# Side-chain swaps in an antibody Fv against a transcriptional antiterminator

The starting design was an antibody Fv modelled against a mostly helical patch on a transcriptional antiterminator from *Pseudoalteromonas phenolica*. All structures and outcomes here were predicted by computer, with nothing measured at the bench.

Target: MSKQLDCNVHDYFEIICIRKSWVTVTTKAGENFSGEAHDIALNSAKQELLMLKNTTAEIGILLTEVARLHAHDNAIAQHNFLINIT

Starting design: VH: EVQLLESGGGLVQPGGSLRLSCAASGLSFSHAYLTWVRQAPGKGLEWVSGIKIKEGNTYYADSVKGRFTISRDNSKNTLYLQMNSLRAEDTAVYYCAKMIRLLQAIIYWGQGTLVTVSS VL: DIQMTQSPSSLSASVGDRVTITCRSSQGISNKLAWYQQKPEKAPQSLIYAADELFSGVPSRFSGSGSGTDFTLTISNLQPEDFATYYCQQGYSNPTTFGGGTKVEIK

Structure prediction before any mutation:
């Protein structure tokens, strides 16, 4: 039986990295960051970071600080979505 | 890089016990759905057991229920498979694997550890 | 349990060929079908999820199609490194189950 899991939000972060989706992340502080999702890494405090890259930088954003995840302008339509996390 | 590294395989007599380990690195262990998949020599793949690491829910194939126990140690990022009452048909390479629940597909495979059950 | 039937069990092909492998489920599984490649004495590697989506790094000569009960894996322009055994897997219901495999051999 397929069930909605407590970790569904975490799976979206993993999926965008698998797909290398172009995303815009809005943090709880209201900052926006855009790039190609490519990894979930750990910082020295063992906290998970979404790693985005674009032509100018590679950026790590704490998963716990993400308020909105927007996958957009990706070639495959079902790879695009918007979720509000808190 | 993600690594899943199995250990603990070996030769054991029927009725014996063995514990497999899978050391995981480079992935979010605490949010993972981890599984054991086995492959008898010259045969196909068979799912054996799975665990949702955070929630602790466990799942077993009918062929191993009551004999095998899946567990983990979060402080060591390590998955275990305790195998009791082993039978000749349990002879296989055992793979540790990570499944993405929303995709319901395996993304990462370990290299496997061989269990031989023979008198 | 959901039975997964692969065909053929083996095939012979030459470099450059197009090959097609089929996988049929005993009941509808929507698009919850994955494909794996396994070379001799190696662990499987993930190729396709959701019936038709390639994992990162998988060459575009691999493609998947189908929904419901009938699924295919197609390899266009077969390369020497593609000679392997291929398995389908349903993730629709527990327990997850695999097809019996299709061995692709060099002719």
């Amino acid at each position: 039986m397929s069930k909605q899991l407590d970790c569904n939000v975490h799976d979206y972060f993993e999926i965008i990295c698998i797909r290398k989706s172009w995303v815009t992340v809005t943090t709880k502080a209201g900052e926006n960051f855009s790039g190609e999702a490519h990894d979930i890494a750990l910082n020295s405090a063992k906290q998970e970071l979404l790693m985005l890259k674009n032509t100018t930088a590679e950026i790590g954003i704490l998963l716990t600080e993400v308020a909105r995840l927007h996958a957009h302008d990706n070639a495959i339509a079902q790879h695009n979505f918007l979720i509000n996390i808190t | 890089e993600v690594q899943l590294l199995e250990s603990g395989g070996g030769l054991v007599q029927p009725g014996g016990s063995l514990r497999l380990s899978c050391a995981a690195s480079g992935l979010s262990f605490s949010h993972a759905y981890l599984t054991w998949v086995r492959q008898a020599p010259g045969k196909g793949l068979e799912w054996v057991s799975g665990i949702k690491i955070k929630e602790g829910n466990t799942y077993y194939a009918d062929s191993v229920k009551g004999r095998f126990t899946i567990s983990r140690d979060n402080s060591k990022n390590t998955l275990y498979l305790q195998m009791n009452s082993l039978r000749a048909e349990d002879t296989a390479v055992y793979y540790c694997a990570k499944m993405i629940r929303l995709l319901q597909a395996i993304i990462y495979w370990g290299q496997g550890t061989l269990v031989t059950v023979s008198s | 349990d959901i039975q997964m039937t692969q065909s053929p069990s083996s095939l012979s092909a030459s470099v450059g060929d197009r090959v097609t492998i089929t996988c049929r489920s005993s009941q509808g599984i929507s698009n919850k079908l994955a494909w794996y490649q396994q070379k001799p004495e190696k662990a499987p590697q993930s190729l396709i999820y959701a019936a038709d989506e390639l994992f990162s790094g998988v060459p575009s000569r691999f493609s998947g199609s189908g929904s419901g009960t009938d699924f295919t894996l197609t390899i266009s322009n077969l390369q020497p490194e593609d000679f392997a055994t291929y398995y389908c897997q349903q993730g629709y219901s527990n327990p997850t189950t695999f097809g019996g495999g299709t061995k692709v051999e060099i002719k």

HC and LC mark the binder's heavy and light chains, each numbered sequentially rather than by an antibody scheme.

HC CDR3 lay at the centre. HC I100, L102, L103 and I107 covered a stretch of target helix that included D11, Y12, I15 and I18, while HC K98 and R101 formed salt bridges with target E14 and D11, respectively. On one flank, HC S28 and H31 met target H10. On the other, LC Y49, E53 and F55 gathered around target I18, R19 and H79.

## Round 1: HC K52H, I100L and L103F

HC I100 had rested on target D11 and I15, and HC L103 on I15, while HC K52 had no lasting partner. With the three swaps, predicted affinity fell sharply, and the start remained the incumbent, or best design so far. No reliable pose emerged. Reshaping the side chains over target I15 may have spoiled the fit, but no single swap could be blamed.

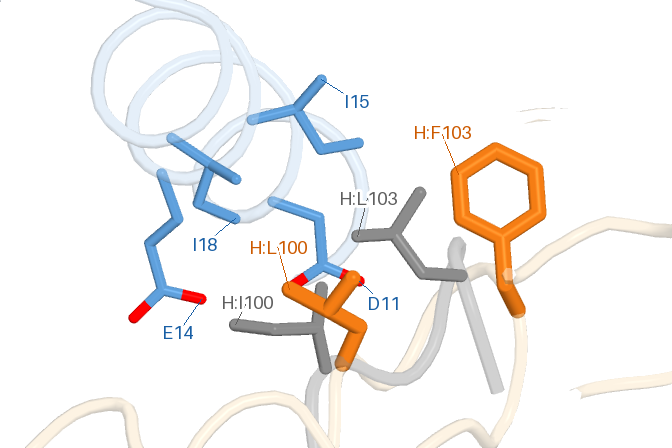
HC I100L and L103F near target D11, E14, I15 and I18, with old side chains gray, new ones orange and target residues blue. Each close-up shows one of several predicted models, with close polar atoms joined by dashes; the text counts only contacts that most of the models share.

## Round 2: HC H31F and I100F, LC P95V

HC H31 had touched target H10, HC I100 had covered D11 and I15, and LC P95 had made no stable contact. The combination was predicted to be neutral and was not kept. HC F31 added target L5 and C7, and HC F100 added I18, but HC L102 lost its packing against D11, Y12 and I15. Gains and losses may have cancelled.

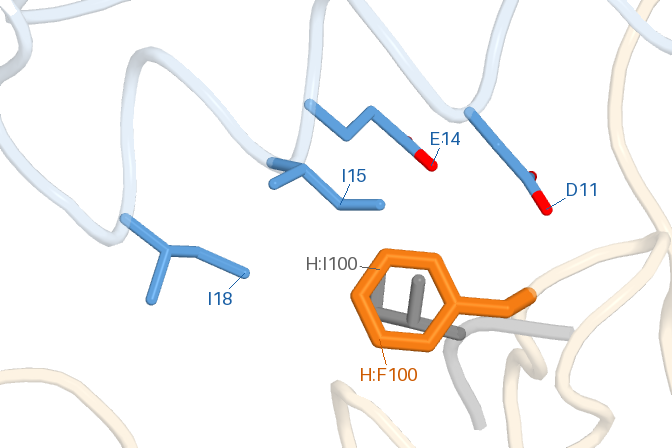
HC I100F beside target D11, E14, I15 and I18.

## Round 3: HC I100L, LC Y49V and S56T

HC I100 had sat on target D11 and I15. LC Y49 had leaned on target I18 and hydrogen-bonded to R19, and LC S56 had grazed I18 and K20. The variant underperformed in silico and was dropped. It could not be placed with confidence, leaving the cause open, although valine lacks both the reach and the hydroxyl of tyrosine.

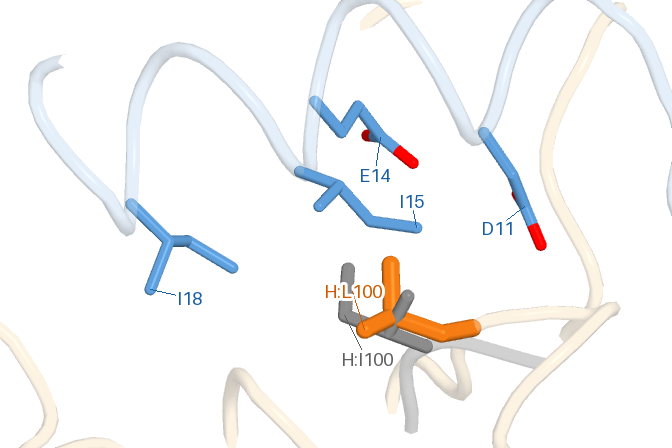
HC I100L with target D11, E14, I15 and I18.

## Round 4: HC K98N and L102Y, LC E53N

HC K98 had paired with target E14, HC L102 had nestled among N8, D11, Y12 and I15, and LC E53 had engaged R19 and H79. This design ranked far worse than the incumbent. Its pose was uncertain. Removing charged partners while enlarging a central leucine plausibly cost both attraction and fit.

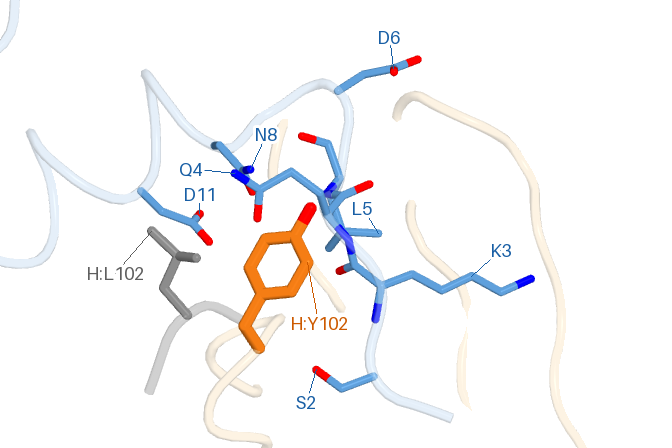
HC L102Y, superimposed on the earlier design's pose, near target residues including L5, D6, N8 and D11.

## Round 5: HC H31P and R101V

HC H31 had lain against target H10, and HC R101 had formed a salt bridge with D11. The pair of swaps was predicted to be beneficial and gave a new incumbent.

HC P31 still touched target H10, and HC V101 made a backbone hydrogen bond to D11. Nearby, HC S30 met target Q4, and HC K54 bonded to the Q4 backbone and paired with D6, although LC Y49 lost its bond to R19. The heavy-chain loops may have settled more favorably, through either swap or both.

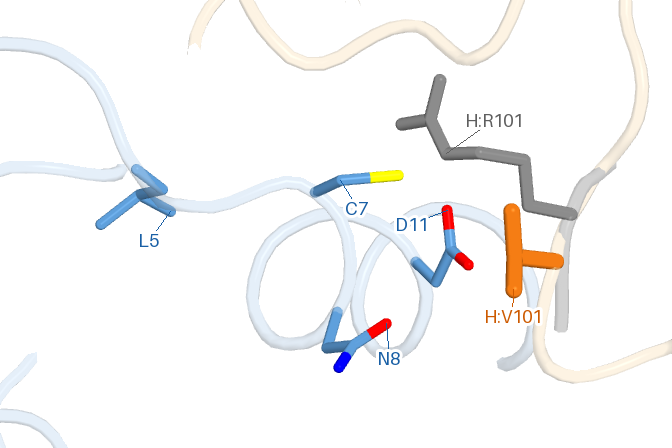
HC R101V near target L5, C7, N8 and D11.

## Round 6: HC P31F, LC E53L

HC P31 had contacted target H10, and LC E53 had rested against H79 and hydrogen-bonded to it. Predicted affinity decreased, so the incumbent stayed. HC F31 spread across target L5, D6, C7 and H10, but LC L53 only brushed I76, Q78 and H79. The links from HC S30 and K54 to target Q4 and D6 also disappeared. Either loss might have outweighed the added packing.

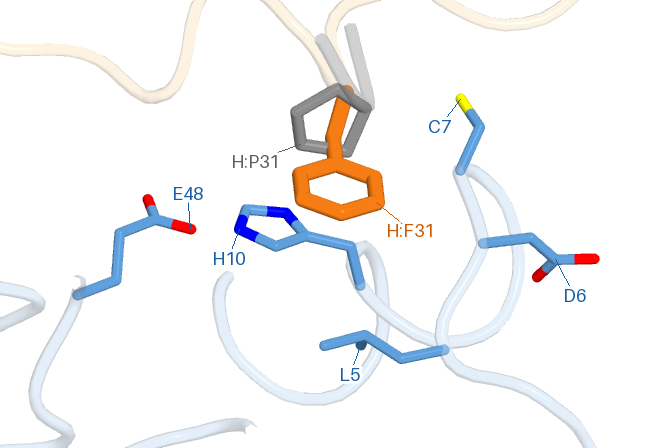
HC P31F among target L5, D6, C7, H10 and E48.

## Round 7: HC P31F

The proline against target H10 was now replaced alone. This variant outperformed the incumbent in silico and took its place. HC F31 again covered target L5, D6, C7 and H10, while HC K52 gained a hydrogen bond to N8 and HC E55 settled against C7. The broad ring probably filled this patch better than proline.

The same HC S30 and K54 links were lost as in round 6. Since the two variants differed only by LC E53L, that swap accounted for the earlier setback.

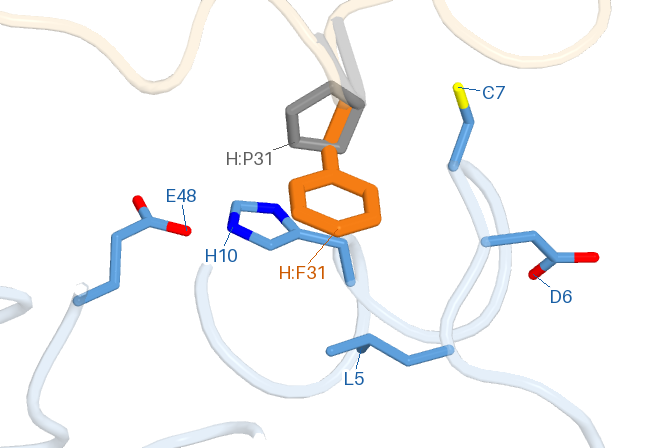
HC P31F with target L5, D6, C7, H10 and E48.

## Round 8: HC S28D

HC S28 had hydrogen-bonded to target H10 and E48. The swap was predicted to be strongly deleterious and was discarded. Aspartate touched target E48 and made a backbone hydrogen bond to it, but lost the bond to H10 and brought negative charges together. Repulsion was the likely cost.

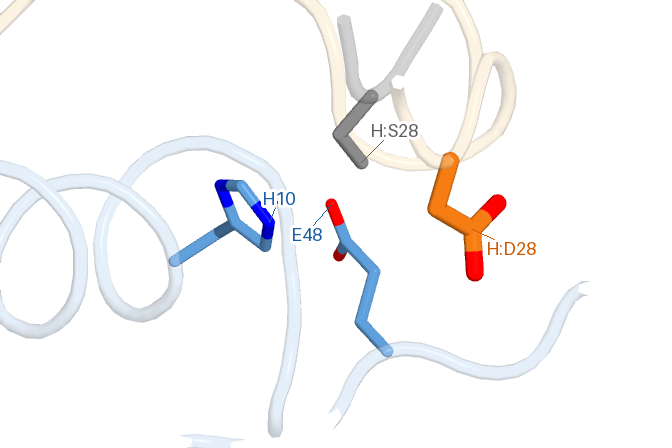
HC S28D beside target H10 and E48.

## Round 9: HC E55Y and I100N

HC E55 had touched target C7 and bonded to its backbone, despite lying near the acidic D6. HC I100 had covered target D11 and I15. By the model, the variant was much less likely to bind, and the incumbent held.

HC Y55 had no steady partner, and the bonds from HC S28 to target H10 and from HC K52 to N8 vanished. HC N100 kept its packing and added hydrogen bonds to target E14 and the D11 backbone. Such bonds may not repay the cost of stripping water from an amide, although either swap could have caused the drop.

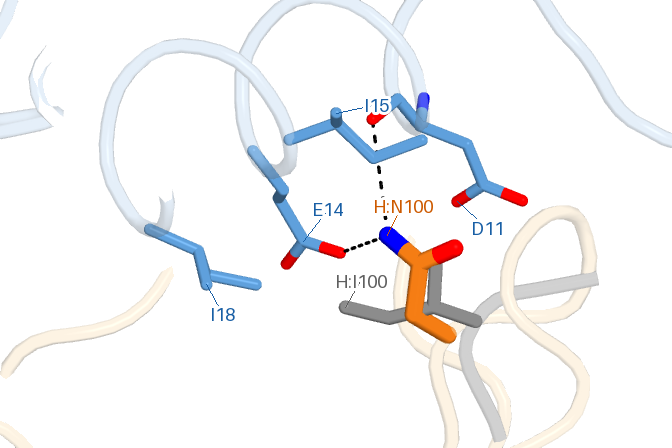
HC I100N near target D11, E14, I15 and I18.

## Round 10: LC E53K

LC E53 had formed a salt bridge with target R19 and a hydrogen bond with H79. Reversing its charge lowered predicted affinity steeply, so glutamate stayed. No dependable pose was found. Lysine would probably repel target R19, and the cost of uncharged leucine earlier suggested that glutamate's polar contacts also mattered in themselves.

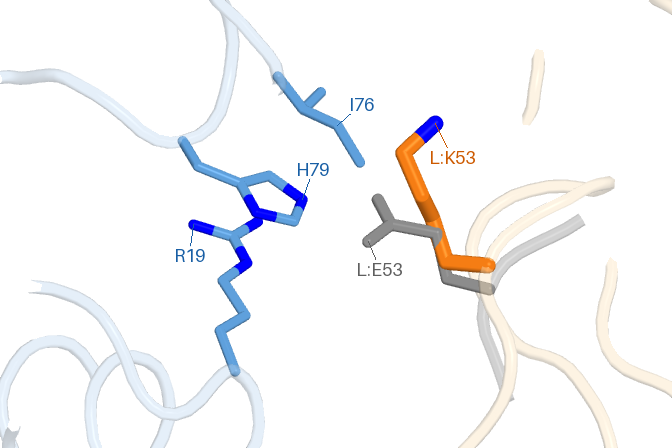
LC E53K with target R19, I76 and H79.

## Round 11: HC A32V, K54F and E55Q

HC A32 had grazed target C7, HC K54 had lain against D6, and HC E55 had held C7. The trio ranked far worse and was not adopted. HC F54 lost steady contact, and HC V32 and Q55 only skimmed the target. HC S28 and K52 lost their hydrogen bonds too, suggesting that the disturbance had spread along this flank.

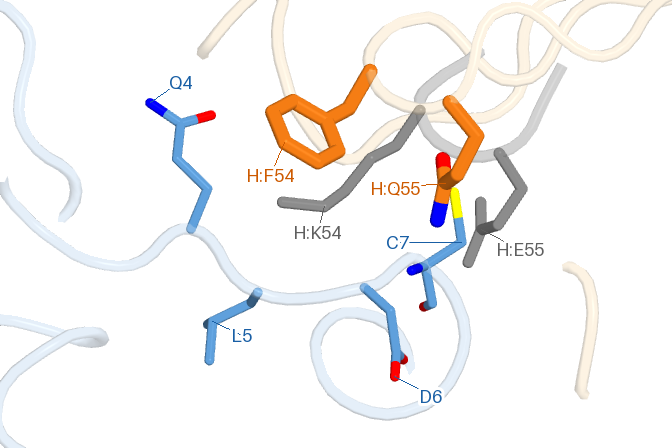
HC E55Q and K54F near target Q4, L5, D6 and C7.

## Round 12: HC S28H, LC Y49Q and E53L

HC S28 had bonded to target H10 and E48, LC Y49 had met I18 and R19, and LC E53 had engaged R19 and H79. The variant underperformed badly in silico and was set aside. Without a trustworthy pose, contacts could not explain the result, but both flanks may have been weakened at once.

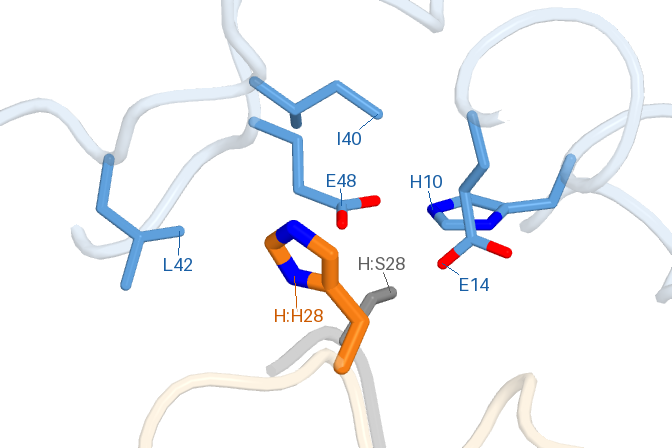
HC S28H among target H10, E14, I40, L42 and E48.

## Round 13: HC S30G, V101F and I107F

HC S30 had brushed target C7, HC V101 had made a backbone hydrogen bond to D11, and HC I107 had rested on I18. Predicted affinity increased, and all three swaps entered the incumbent.

The phenylalanines kept their predecessors' contacts, while HC G30 had no stable partner. HC K52 gained packing against target C7, as did HC L102 against N8, and LC Y49 came off I18. A larger ring may have covered target I18 better, but the contacts did not single out a cause.

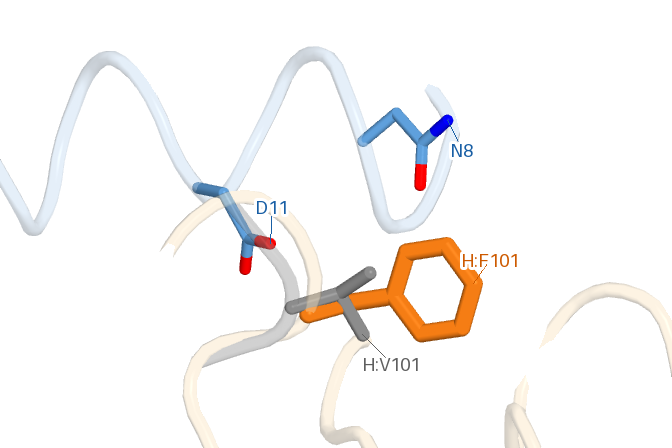
HC V101F beside target N8 and D11.

## Round 14: HC I53L

HC I53 had made only glancing contact with target C7. The leucine variant ranked worse and was not retained. Leucine made no steady contact, a change too small to explain the result clearly. Isoleucine's branching may have helped shape the loop carrying HC K52 and E55.

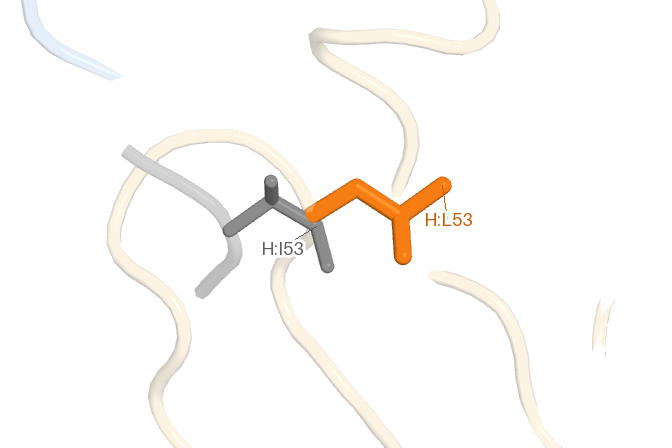
HC I53L, with no target residue near enough to be drawn.

## Round 15: HC I100V and L103K

Both original residues had pressed against target I15, and HC I100 also against D11. The pair was predicted to be highly deleterious, leaving the incumbent unchanged. No convincing pose emerged. Shortening one side chain and charging the other plausibly broke up the hydrophobic cover over target I15.

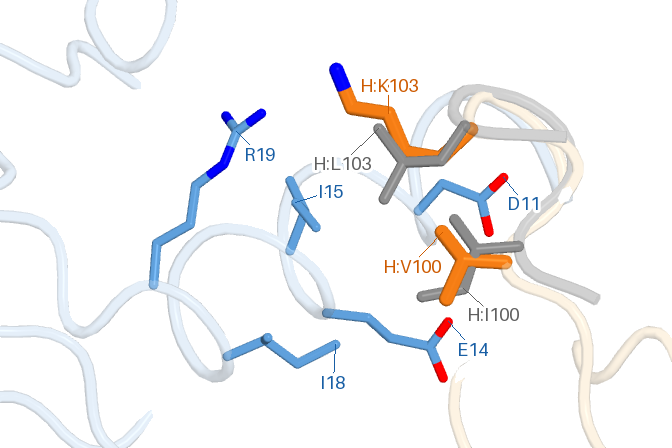
HC I100V and L103K near target D11, E14, I15, I18 and R19.

## The final design

The best design came from round 13 and differed from the start by HC S30G, H31F, R101F and I107F. It ranked far better than the start in silico, although its interface was predicted with only moderate confidence.

Final design: VH: EVQLLESGGGLVQPGGSLRLSCAASGLSFGFAYLTWVRQAPGKGLEWVSGIKIKEGNTYYADSVKGRFTISRDNSKNTLYLQMNSLRAEDTAVYYCAKMIFLLQAIFYWGQGTLVTVSS VL: DIQMTQSPSSLSASVGDRVTITCRSSQGISNKLAWYQQKPEKAPQSLIYAADELFSGVPSRFSGSGSGTDFTLTISNLQPEDFATYYCQQGYSNPTTFGGGTKVEIK

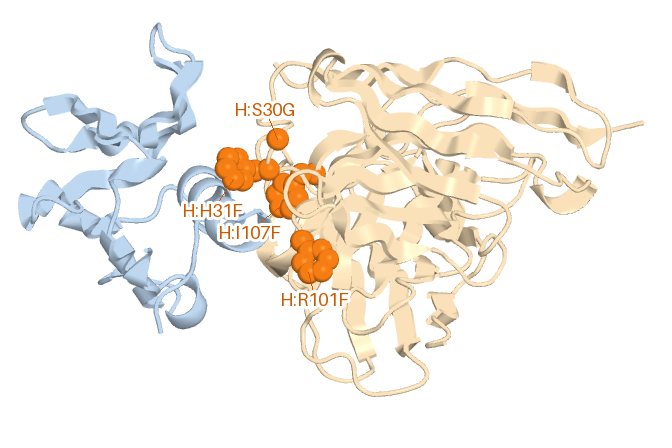
The final complex, with the target pale blue, the binder pale orange and side chains that differ from the start as orange spheres.

## What this target wants from a binder

The predictions favored a hydrophobic centre over target Y12, I15 and I18, built from HC I100, L102, L103 and F107, with the positive HC K98 beside target E14. No variant that altered HC 98, 100, 102 or 103 ranked better, although each carried several swaps. HC 101 did not need a charge, since valine and phenylalanine both allowed a backbone bond to target D11.

On the flanks, single swaps gave firmer evidence. The model preferred an aromatic ring at HC 31 against target L5, D6 and H10, a small, uncharged serine at HC 28, isoleucine at HC 53, and an acidic glutamate at LC 53 facing target R19 and H79. HC K52 and E55 supplied further hydrogen bonds to target N8 and C7.

The predictions argued most clearly against an acid beside target E48 and against lysine or leucine at LC 53. More tentatively, they disfavored polar or charged side chains over target I15.